# Side-chain swaps in a minibinder against NapD

The starting design was a 77-residue helical minibinder, modelled with its fourth helix lying across the β-strands of the chaperone NapD from *Campylobacter ureolyticus*. Every structure and binding outcome here was computed, not measured.

Target sequence: MNISSLVVNLIDKNGLNLAIENLNKIKNCEVIAHQNNQIVVVLECESFDEQIKTFKEIECLENVKEACMVYNYEDSDVSLKQNFIDEVLNKELKAGVIKYSGNVKV

Starting binder: SSLRDRLREIIQAMKEGPPSPEEIAEYGARMKRMASEEGIKEVWKELVEEFAAEEDEDSKIALAYAAHLYVKFVKRQ

The two are predicted to dock like this:
Amino acid sequence: MNISSLVVNLIDKNGLNLAIENLNKIKNCEVIAHQNNQIVVVLECESFDEQIKTFKEIECLENVKEACMVYNYEDSDVSLKQNFIDEVLNKELKAGVIKYSGNVKV
Amino acid sequence: SSLRDRLREIIQAMKEGPPSPEEIAEYGARMKRMASEEGIKEVWKELVEEFAAEEDEDSKIALAYAAHLYVKFVKRQ
């Protein structure tokens, strides 16, 4: 199980309701909150590959200017893979996104 | 403190910048302990609306971090 969160930025805030309807049709995608041209969503996917596919679906929706991944954590493993954590932390430091090192199911 | 205050404190803290790995673990553990408390779903919805109504980008980013933890430790438990 892989959980991530995104901020979806819309081109036209007047299309907010339609954008939410389209996001609700995407498998594994839950709309959490919205205001103006921004929508907060959570992706709950069984694999990293599904997460990437779902992310690309969201980017391709009408009225979507961009989708910014704020937080990404792989939940398929009780203990985090150390080399994966190290690689992500190096990338996230550049992007300003942090992954924790502890067990998610504390 | 109330359930609402405890959950608000977590979300508010994440507005101040990306949480450290230690902070993520702490906030996750705190949310997990709240998961069985009566009213957690209603409190979450109220706080989401409260922070979403704020116009600053930091509130949306904090909601994104908090939503990840909430799904992981409250909804899925």
């Amino acid at each position: 199980m892989n959980i991530s969160s995104l901020v979806v930025n819309l081109i036209d805030k007047n299309g907010l309701n339609l954008a939410i309807e389209n996001l609700n049709k995407i498998k594994n995608c839950e709309v959490i909150a919205h205001q103006n041209n921004q929508i907060v969503v959570v992706l709950e996917c069984e694999s990293f590959d599904e997460q990437i596919k779902t992310f690309k679906e969201i980017e391709c929706l009408e009225n979507v200017k961009e989708a910014c991944m704020v937080y990404n954590y792989e939940d398929s493993d009780v203990s985090l893979k150390q080399n994966f954590i190290d690689e992500v932390l190096n990338k996230e430091l550049k992007a300003g996104v942090i992954k924790y090192s502890g067990n998610v199911k504390v | 403190s109330s359930l609402r205050d405890r959950l608000r404190e977590i979300i508010q803290a994440m507005k101040e910048g990306p949480p450290s790995p230690e902070e993520i673990a702490e906030y996750g553990a705190r949310m997990k302990r709240m998961a069985s408390e009566e009213g957690i779903k209603e409190v979450w919805k109220e706080l989401v609306e409260e922070f979403a109504a704020e116009e600053d980008e930091d509130s949306k980013i904090a909601l994104a971090y908090a939503a990840h933890l909430y799904v992981k430790f409250v909804k899925r438990q």

Helix 4 covered a largely nonpolar patch that included NapD's Ile3, Ile32, Val40, Val42, Val70 and Tyr71. Just beyond it, the binder's Lys75 and Arg76 formed salt bridges with NapD's Glu30 and Glu44, respectively. Each variant was made from, and compared with, the best design so far, called the current lead.

## P21L

Binder Pro21, in helix 2, had no steady contact with NapD. Leucine made the binder far less sticky in the prediction, and no reliable pose emerged. The contacts did not explain this, though proline may have helped define the start of its helix.

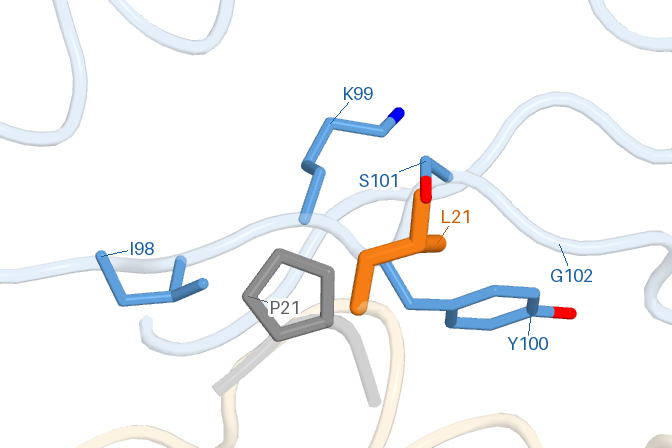
P21L overlaid on the earlier pose, with the old side chain gray, the new one orange and NapD's Ile98 through Gly102 blue. These views use one predicted model apiece and draw its polar contacts as dashes; the text goes by what most predictions agree on, which may be fewer bonds.

## K72F

Binder Lys72, in helix 4, rested against NapD's Ile3. With phenylalanine there, the binder was predicted to bind worse. Its placement became uncertain, perhaps because a rigid ring fitted less well than a flexible, charged chain.

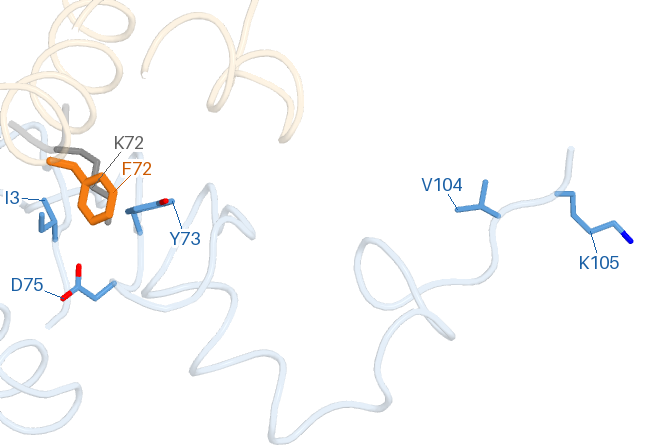
K72F with NapD's Ile3, Tyr73 and Asp75.

## I24M

Binder Ile24, in helix 2, lay against NapD's Tyr100. Methionine came out far ahead in the prediction, and this variant became the current lead. Met24 packed against NapD's Tyr71 instead, while binder Val48 lost contact with NapD's Ala33. The longer, unbranched chain probably reached a ring that isoleucine could not.

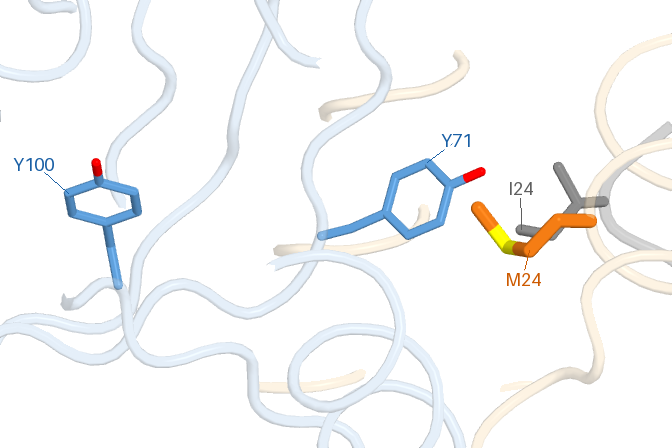
I24M with NapD's Tyr71 and Tyr100.

## A64N

Binder Ala64, in helix 4, touched NapD's Val70 and hydrogen-bonded through its backbone to NapD's Ser5. With asparagine, expected binding was far weaker than the current lead's. No dependable pose was found, suggesting little room for a larger, polar group.

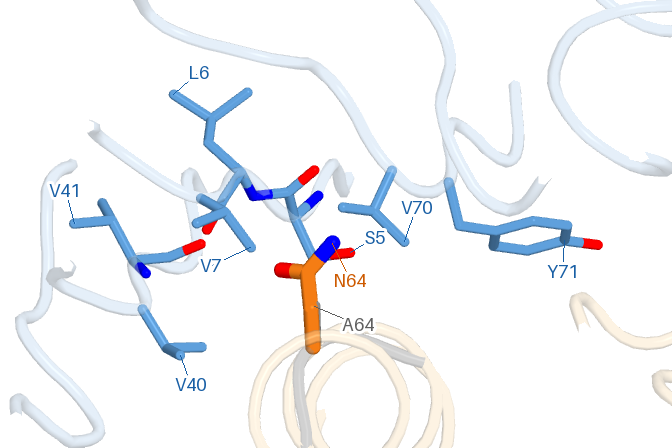
A64N overlaid on the earlier pose, with NapD's Ser5, Val40 and Val70.

## A64Q

Glutamine replaced the same alanine beside NapD's Ser5 and Val70. Predicted binding fell steeply. The pose was again unresolved, consistent with either amide crowding the spot where helix met sheet.

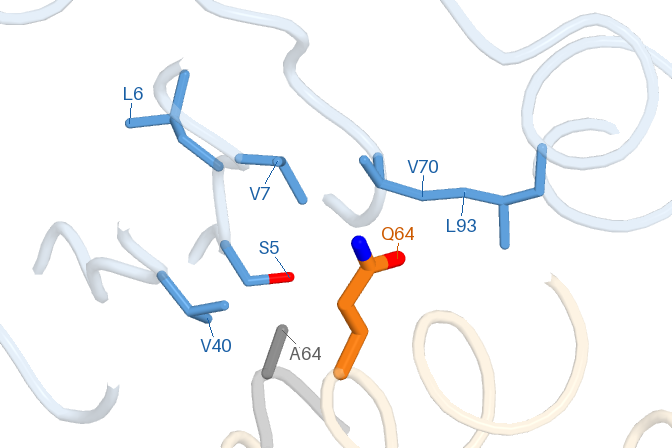
A64Q with NapD's Ser5, Val7 and Val70.

## L63S

Binder Leu63, in helix 4, leaned on NapD's Val40. Serine left the modelled binder far less sticky. It could not be placed confidently, and the small hydroxyl side chain presumably gave up nonpolar packing that supported the interface or the fold.

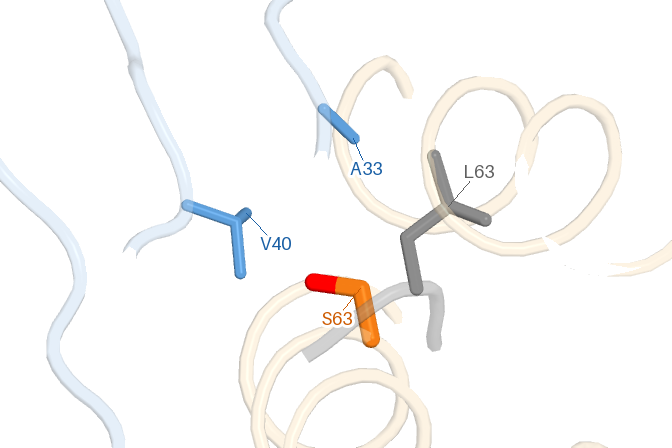
L63S with NapD's Ala33 and Val40.

## M24Y, E57N and K75R

Binder Met24 contacted NapD's Tyr71, Glu57 in helix 4 grazed NapD's Gln38, and Lys75 in the tail paired with NapD's Glu30 and Glu44. With all three swaps, the binder was predicted to bind worse.

Tyr24 touched NapD's Tyr71 and Tyr73, Asn57 stayed marginal, and binder Val48 regained NapD's Ala33. Arg75 kept only the Glu30 bridge. Losing the other may have hurt, but no swap was isolated.

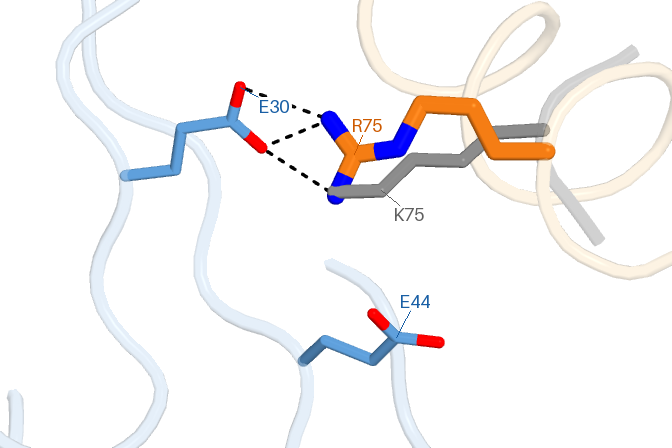
K75R with NapD's Glu30 and Glu44.

## Y65W, K72G and R76Q

Binder Tyr65, in helix 4, covered NapD's Val70 and Tyr71. Lys72 touched NapD's Ile3 and Tyr73 and paired with its Asp75, while Arg76 lay against NapD's Met1 and Ile3. The triple swap finished far behind the current lead in the prediction, without a trustworthy pose. Tryptophan's bulk, glycine's tendency to loosen helices and the loss of two positive charges could each have contributed.

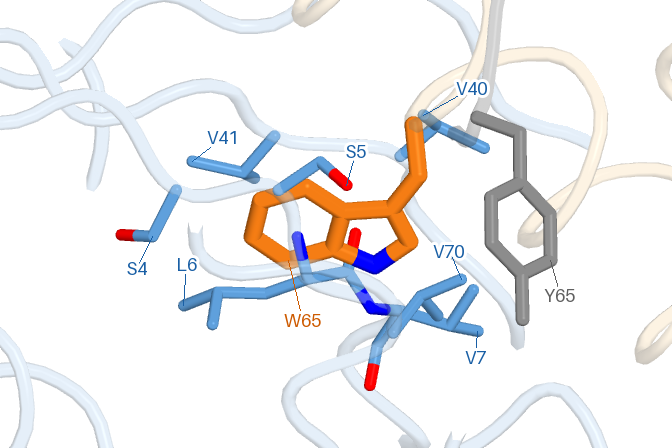
Y65W overlaid on the earlier pose, with NapD's Ser5, Val7 and Val70.

## Y65H

Here only binder Tyr65, over NapD's Val70 and Tyr71, changed. Expected binding was weaker with histidine. Both contacts survived, so the smaller, more polar ring may simply have covered them less well.

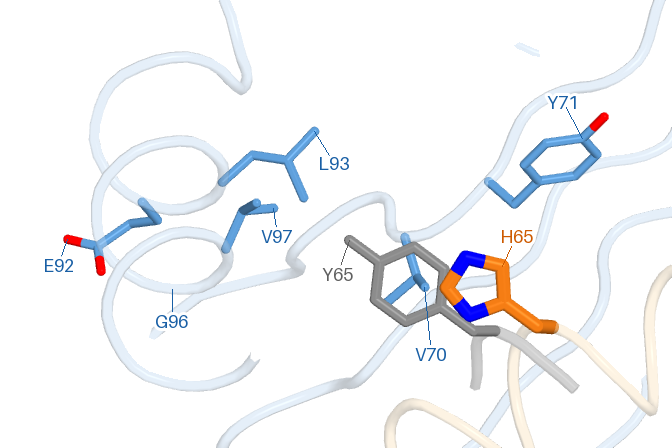
Y65H with NapD's Val70, Tyr71 and Leu93.

## K75N

Binder Lys75 bridged NapD's Glu30 and Glu44. With asparagine, computed binding dropped sharply. Asn75 held no steady contact, and binder Val71 lost touch with Glu44. A short, neutral amide apparently could not replace lysine's reach and charge.

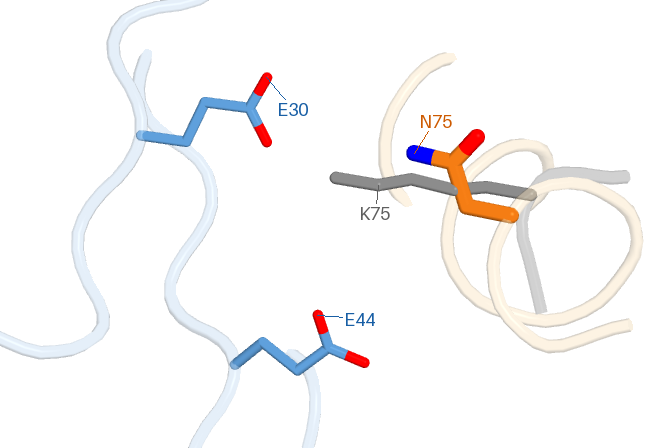
K75N with NapD's Glu30 and Glu44.

## R76I

Binder Arg76, in the tail, rested on NapD's Met1 and Ile3. Isoleucine rendered the binder less sticky in the model. It only brushed those residues and NapD's Glu44, although binder Val48 regained NapD's Ala33. A branched hydrocarbon probably suited this acidic edge poorly.

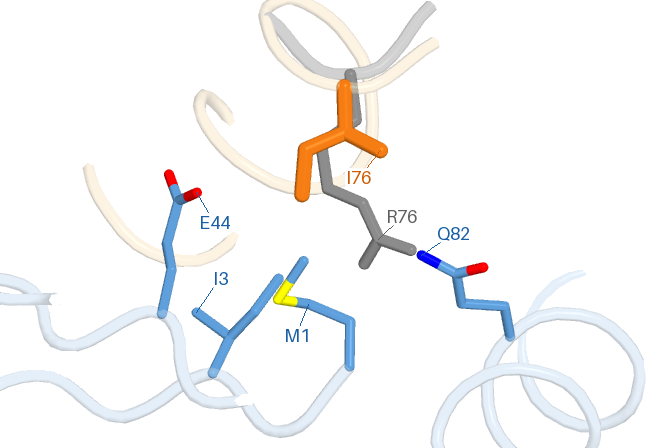
R76I, with the old binder overlaid on the new pose, beside NapD's Met1, Ile3 and Glu44.

## K72R

Binder Lys72 contacted NapD's Ile3 and Tyr73 and formed a salt bridge with its Asp75. With arginine, the binder was predicted to bind better, and the swap was carried forward. Arg72 kept both packing contacts but not the bridge, so the contacts alone did not explain the gain. Its flat guanidinium group may have lain better against Tyr73.

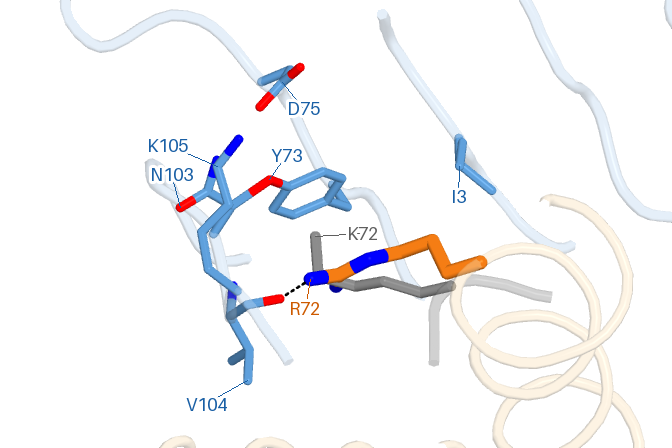
K72R with NapD's Ile3, Tyr73 and Asp75.

## K60I

Binder Lys60, in helix 4, touched and hydrogen-bonded to NapD's Gln35. The isoleucine variant came out ahead in the prediction and became the current lead. Ile60 nestled against NapD's His34, Gln38 and Val40, suggesting that broader packing outweighed the lost hydrogen bond.

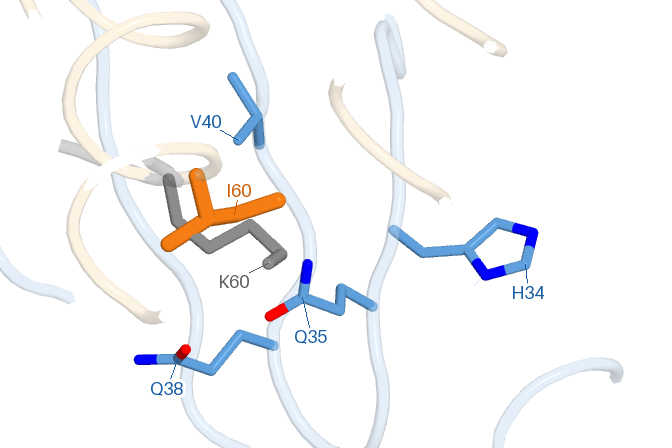
K60I with NapD's His34, Gln35, Gln38 and Val40.

## F51S

Binder Phe51, in helix 3, only skimmed NapD's Gln35. With serine, expected binding was on par with the current lead's, and the swap was not kept. Ser51 made the same glancing contact, so the ring probably contributed little to the interface.

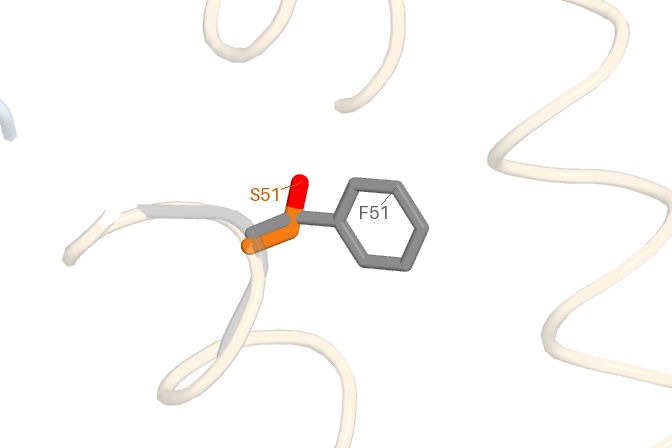
F51S, with no NapD residue near enough to draw.

## H68L

Binder His68, in helix 4, sat against NapD's Ile3, Tyr71 and Tyr73. Leucine left predicted binding flat, so histidine stayed.

Leu68 kept those partners and added NapD's Ser4 and Ser5. A backbone hydrogen bond to NapD's Gln35 moved from binder Ala52 to Glu55, and Arg72 paired with NapD's Asp75, while binder Val48 and Arg76 lost packing against NapD's Ile32 and Glu44, respectively. Gains and losses may have cancelled.

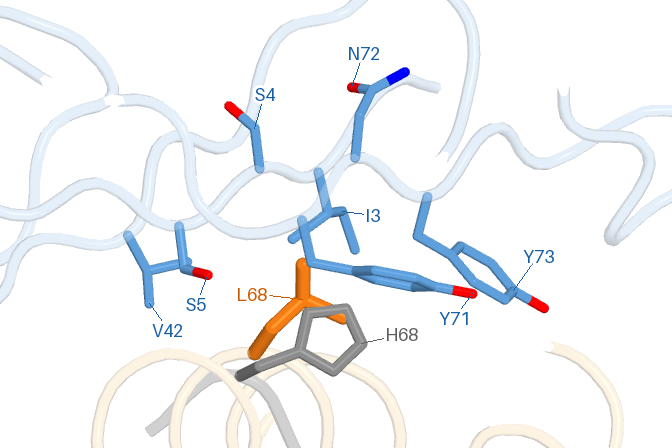
H68L with NapD's Ile3, Ser4, Ser5, Tyr71 and Tyr73.

## E55D, D58N and R76H

Binder Glu55, in a loop, grazed NapD's Gln35, and Asp58 in helix 4 had no steady partner. Arg76 touched NapD's Met1 and formed a salt bridge with its Glu44. Together, the swaps made the modelled binder stickier, and all three were carried forward.

Asp55 made no lasting contact. Asn58 packed against NapD's Tyr100 and hydrogen-bonded to the backbone of its Ser101, while His76 touched and hydrogen-bonded to Glu44. The backbones of binder Met14 and Gly17 also bonded to Tyr100, and Ile60 reached NapD's Ala33. Engaging the Tyr100 loop plausibly helped, but no single swap could be credited.

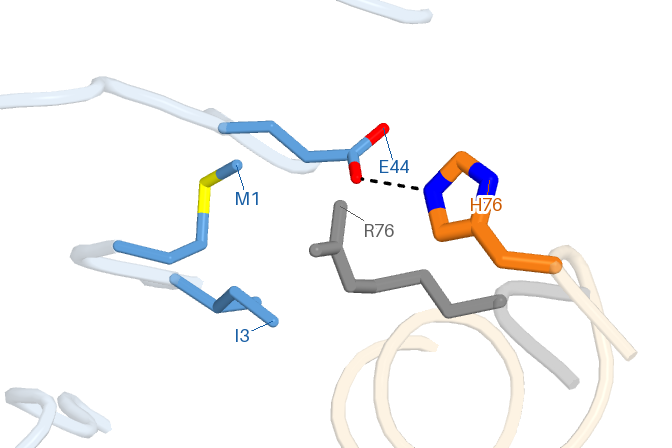
R76H with NapD's Met1, Ile3 and Glu44.

## E57A

Binder Glu57 lightly touched NapD's Gln35 and Ser101. Alanine came out level with the current lead in the prediction and was not adopted. Ala57 brushed only Gln35, suggesting that the carboxylate had added little.

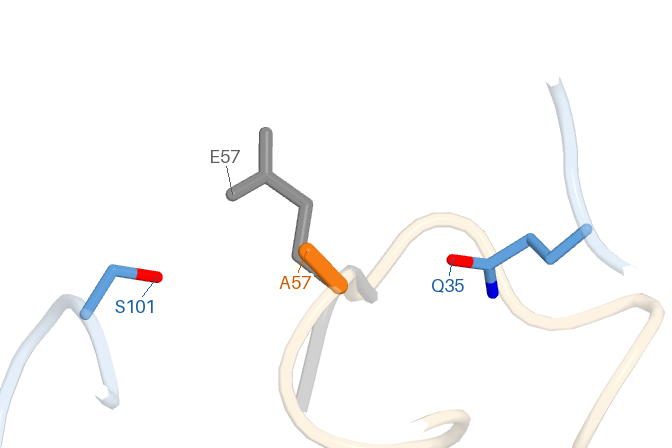
E57A with NapD's Gln35 and Ser101.

## F51Y

Binder Phe51 still lay at the fringe, near NapD's Gln35. With tyrosine, expected binding was about the same, and the current lead stood. Tyr51 remained marginal, and binder Ile60 lost contact with NapD's Ala33. As with serine, the position seemed too peripheral to matter much.

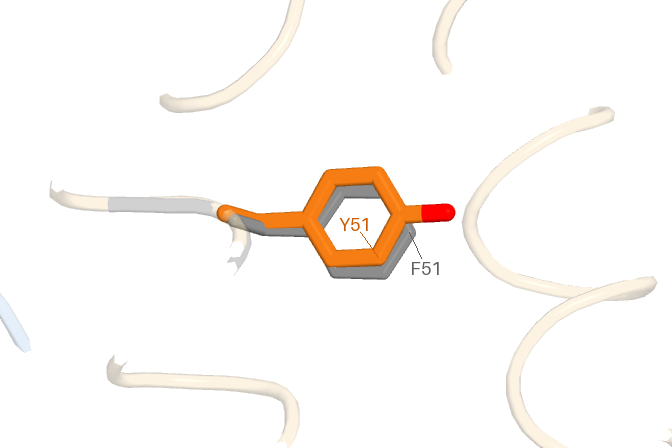
F51Y, with no NapD residue close enough to show.

## The resulting design

The best design overall carried I24M, E55D, D58N, K60I, K72R and R76H. It was predicted to bind far better than the start, with a confidently modelled interface.

Final binder: SSLRDRLREIIQAMKEGPPSPEEMAEYGARMKRMASEEGIKEVWKELVEEFAAEDDENSIIALAYAAHLYVRFVKHQ

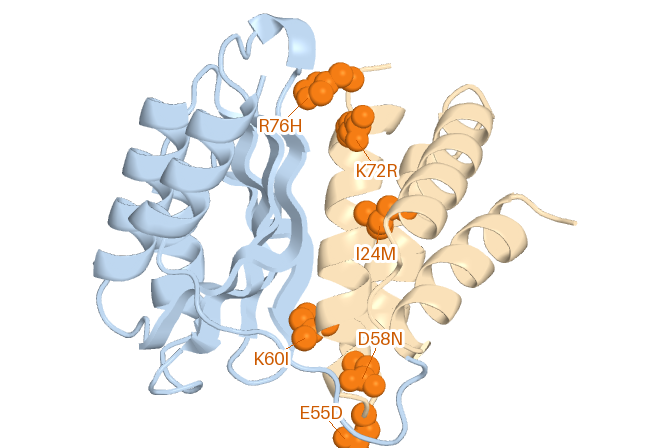
The final complex, with NapD pale blue, the binder pale orange and side chains that differ from the start as orange spheres.

## What NapD wants from a binder

The predictions favored a helix fitted closely to NapD's sheet, with a small alanine at binder position 64, nonpolar side chains at 60 and 63, and tyrosine at 65. Histidine and leucine served about equally at 68, while arginine was preferred at 72. Flexible methionine at 24 suited NapD's Tyr71.

Around that core, they favored lysine at 75, reaching both NapD's Glu30 and Glu44. Binder Asp55, Asn58 and His76 were favored as a set, which came with hydrogen bonds to NapD's Tyr100 loop and Glu44. Positions 51 and 57 tolerated the single swaps tried.

The changes to avoid, by these predictions, were larger amides at 64, serine at 63, histidine at 65, phenylalanine at 72, asparagine at 75 and isoleucine at 76. Leucine at 21 was also strongly disfavored, even though the proline it replaced had no steady contact with NapD.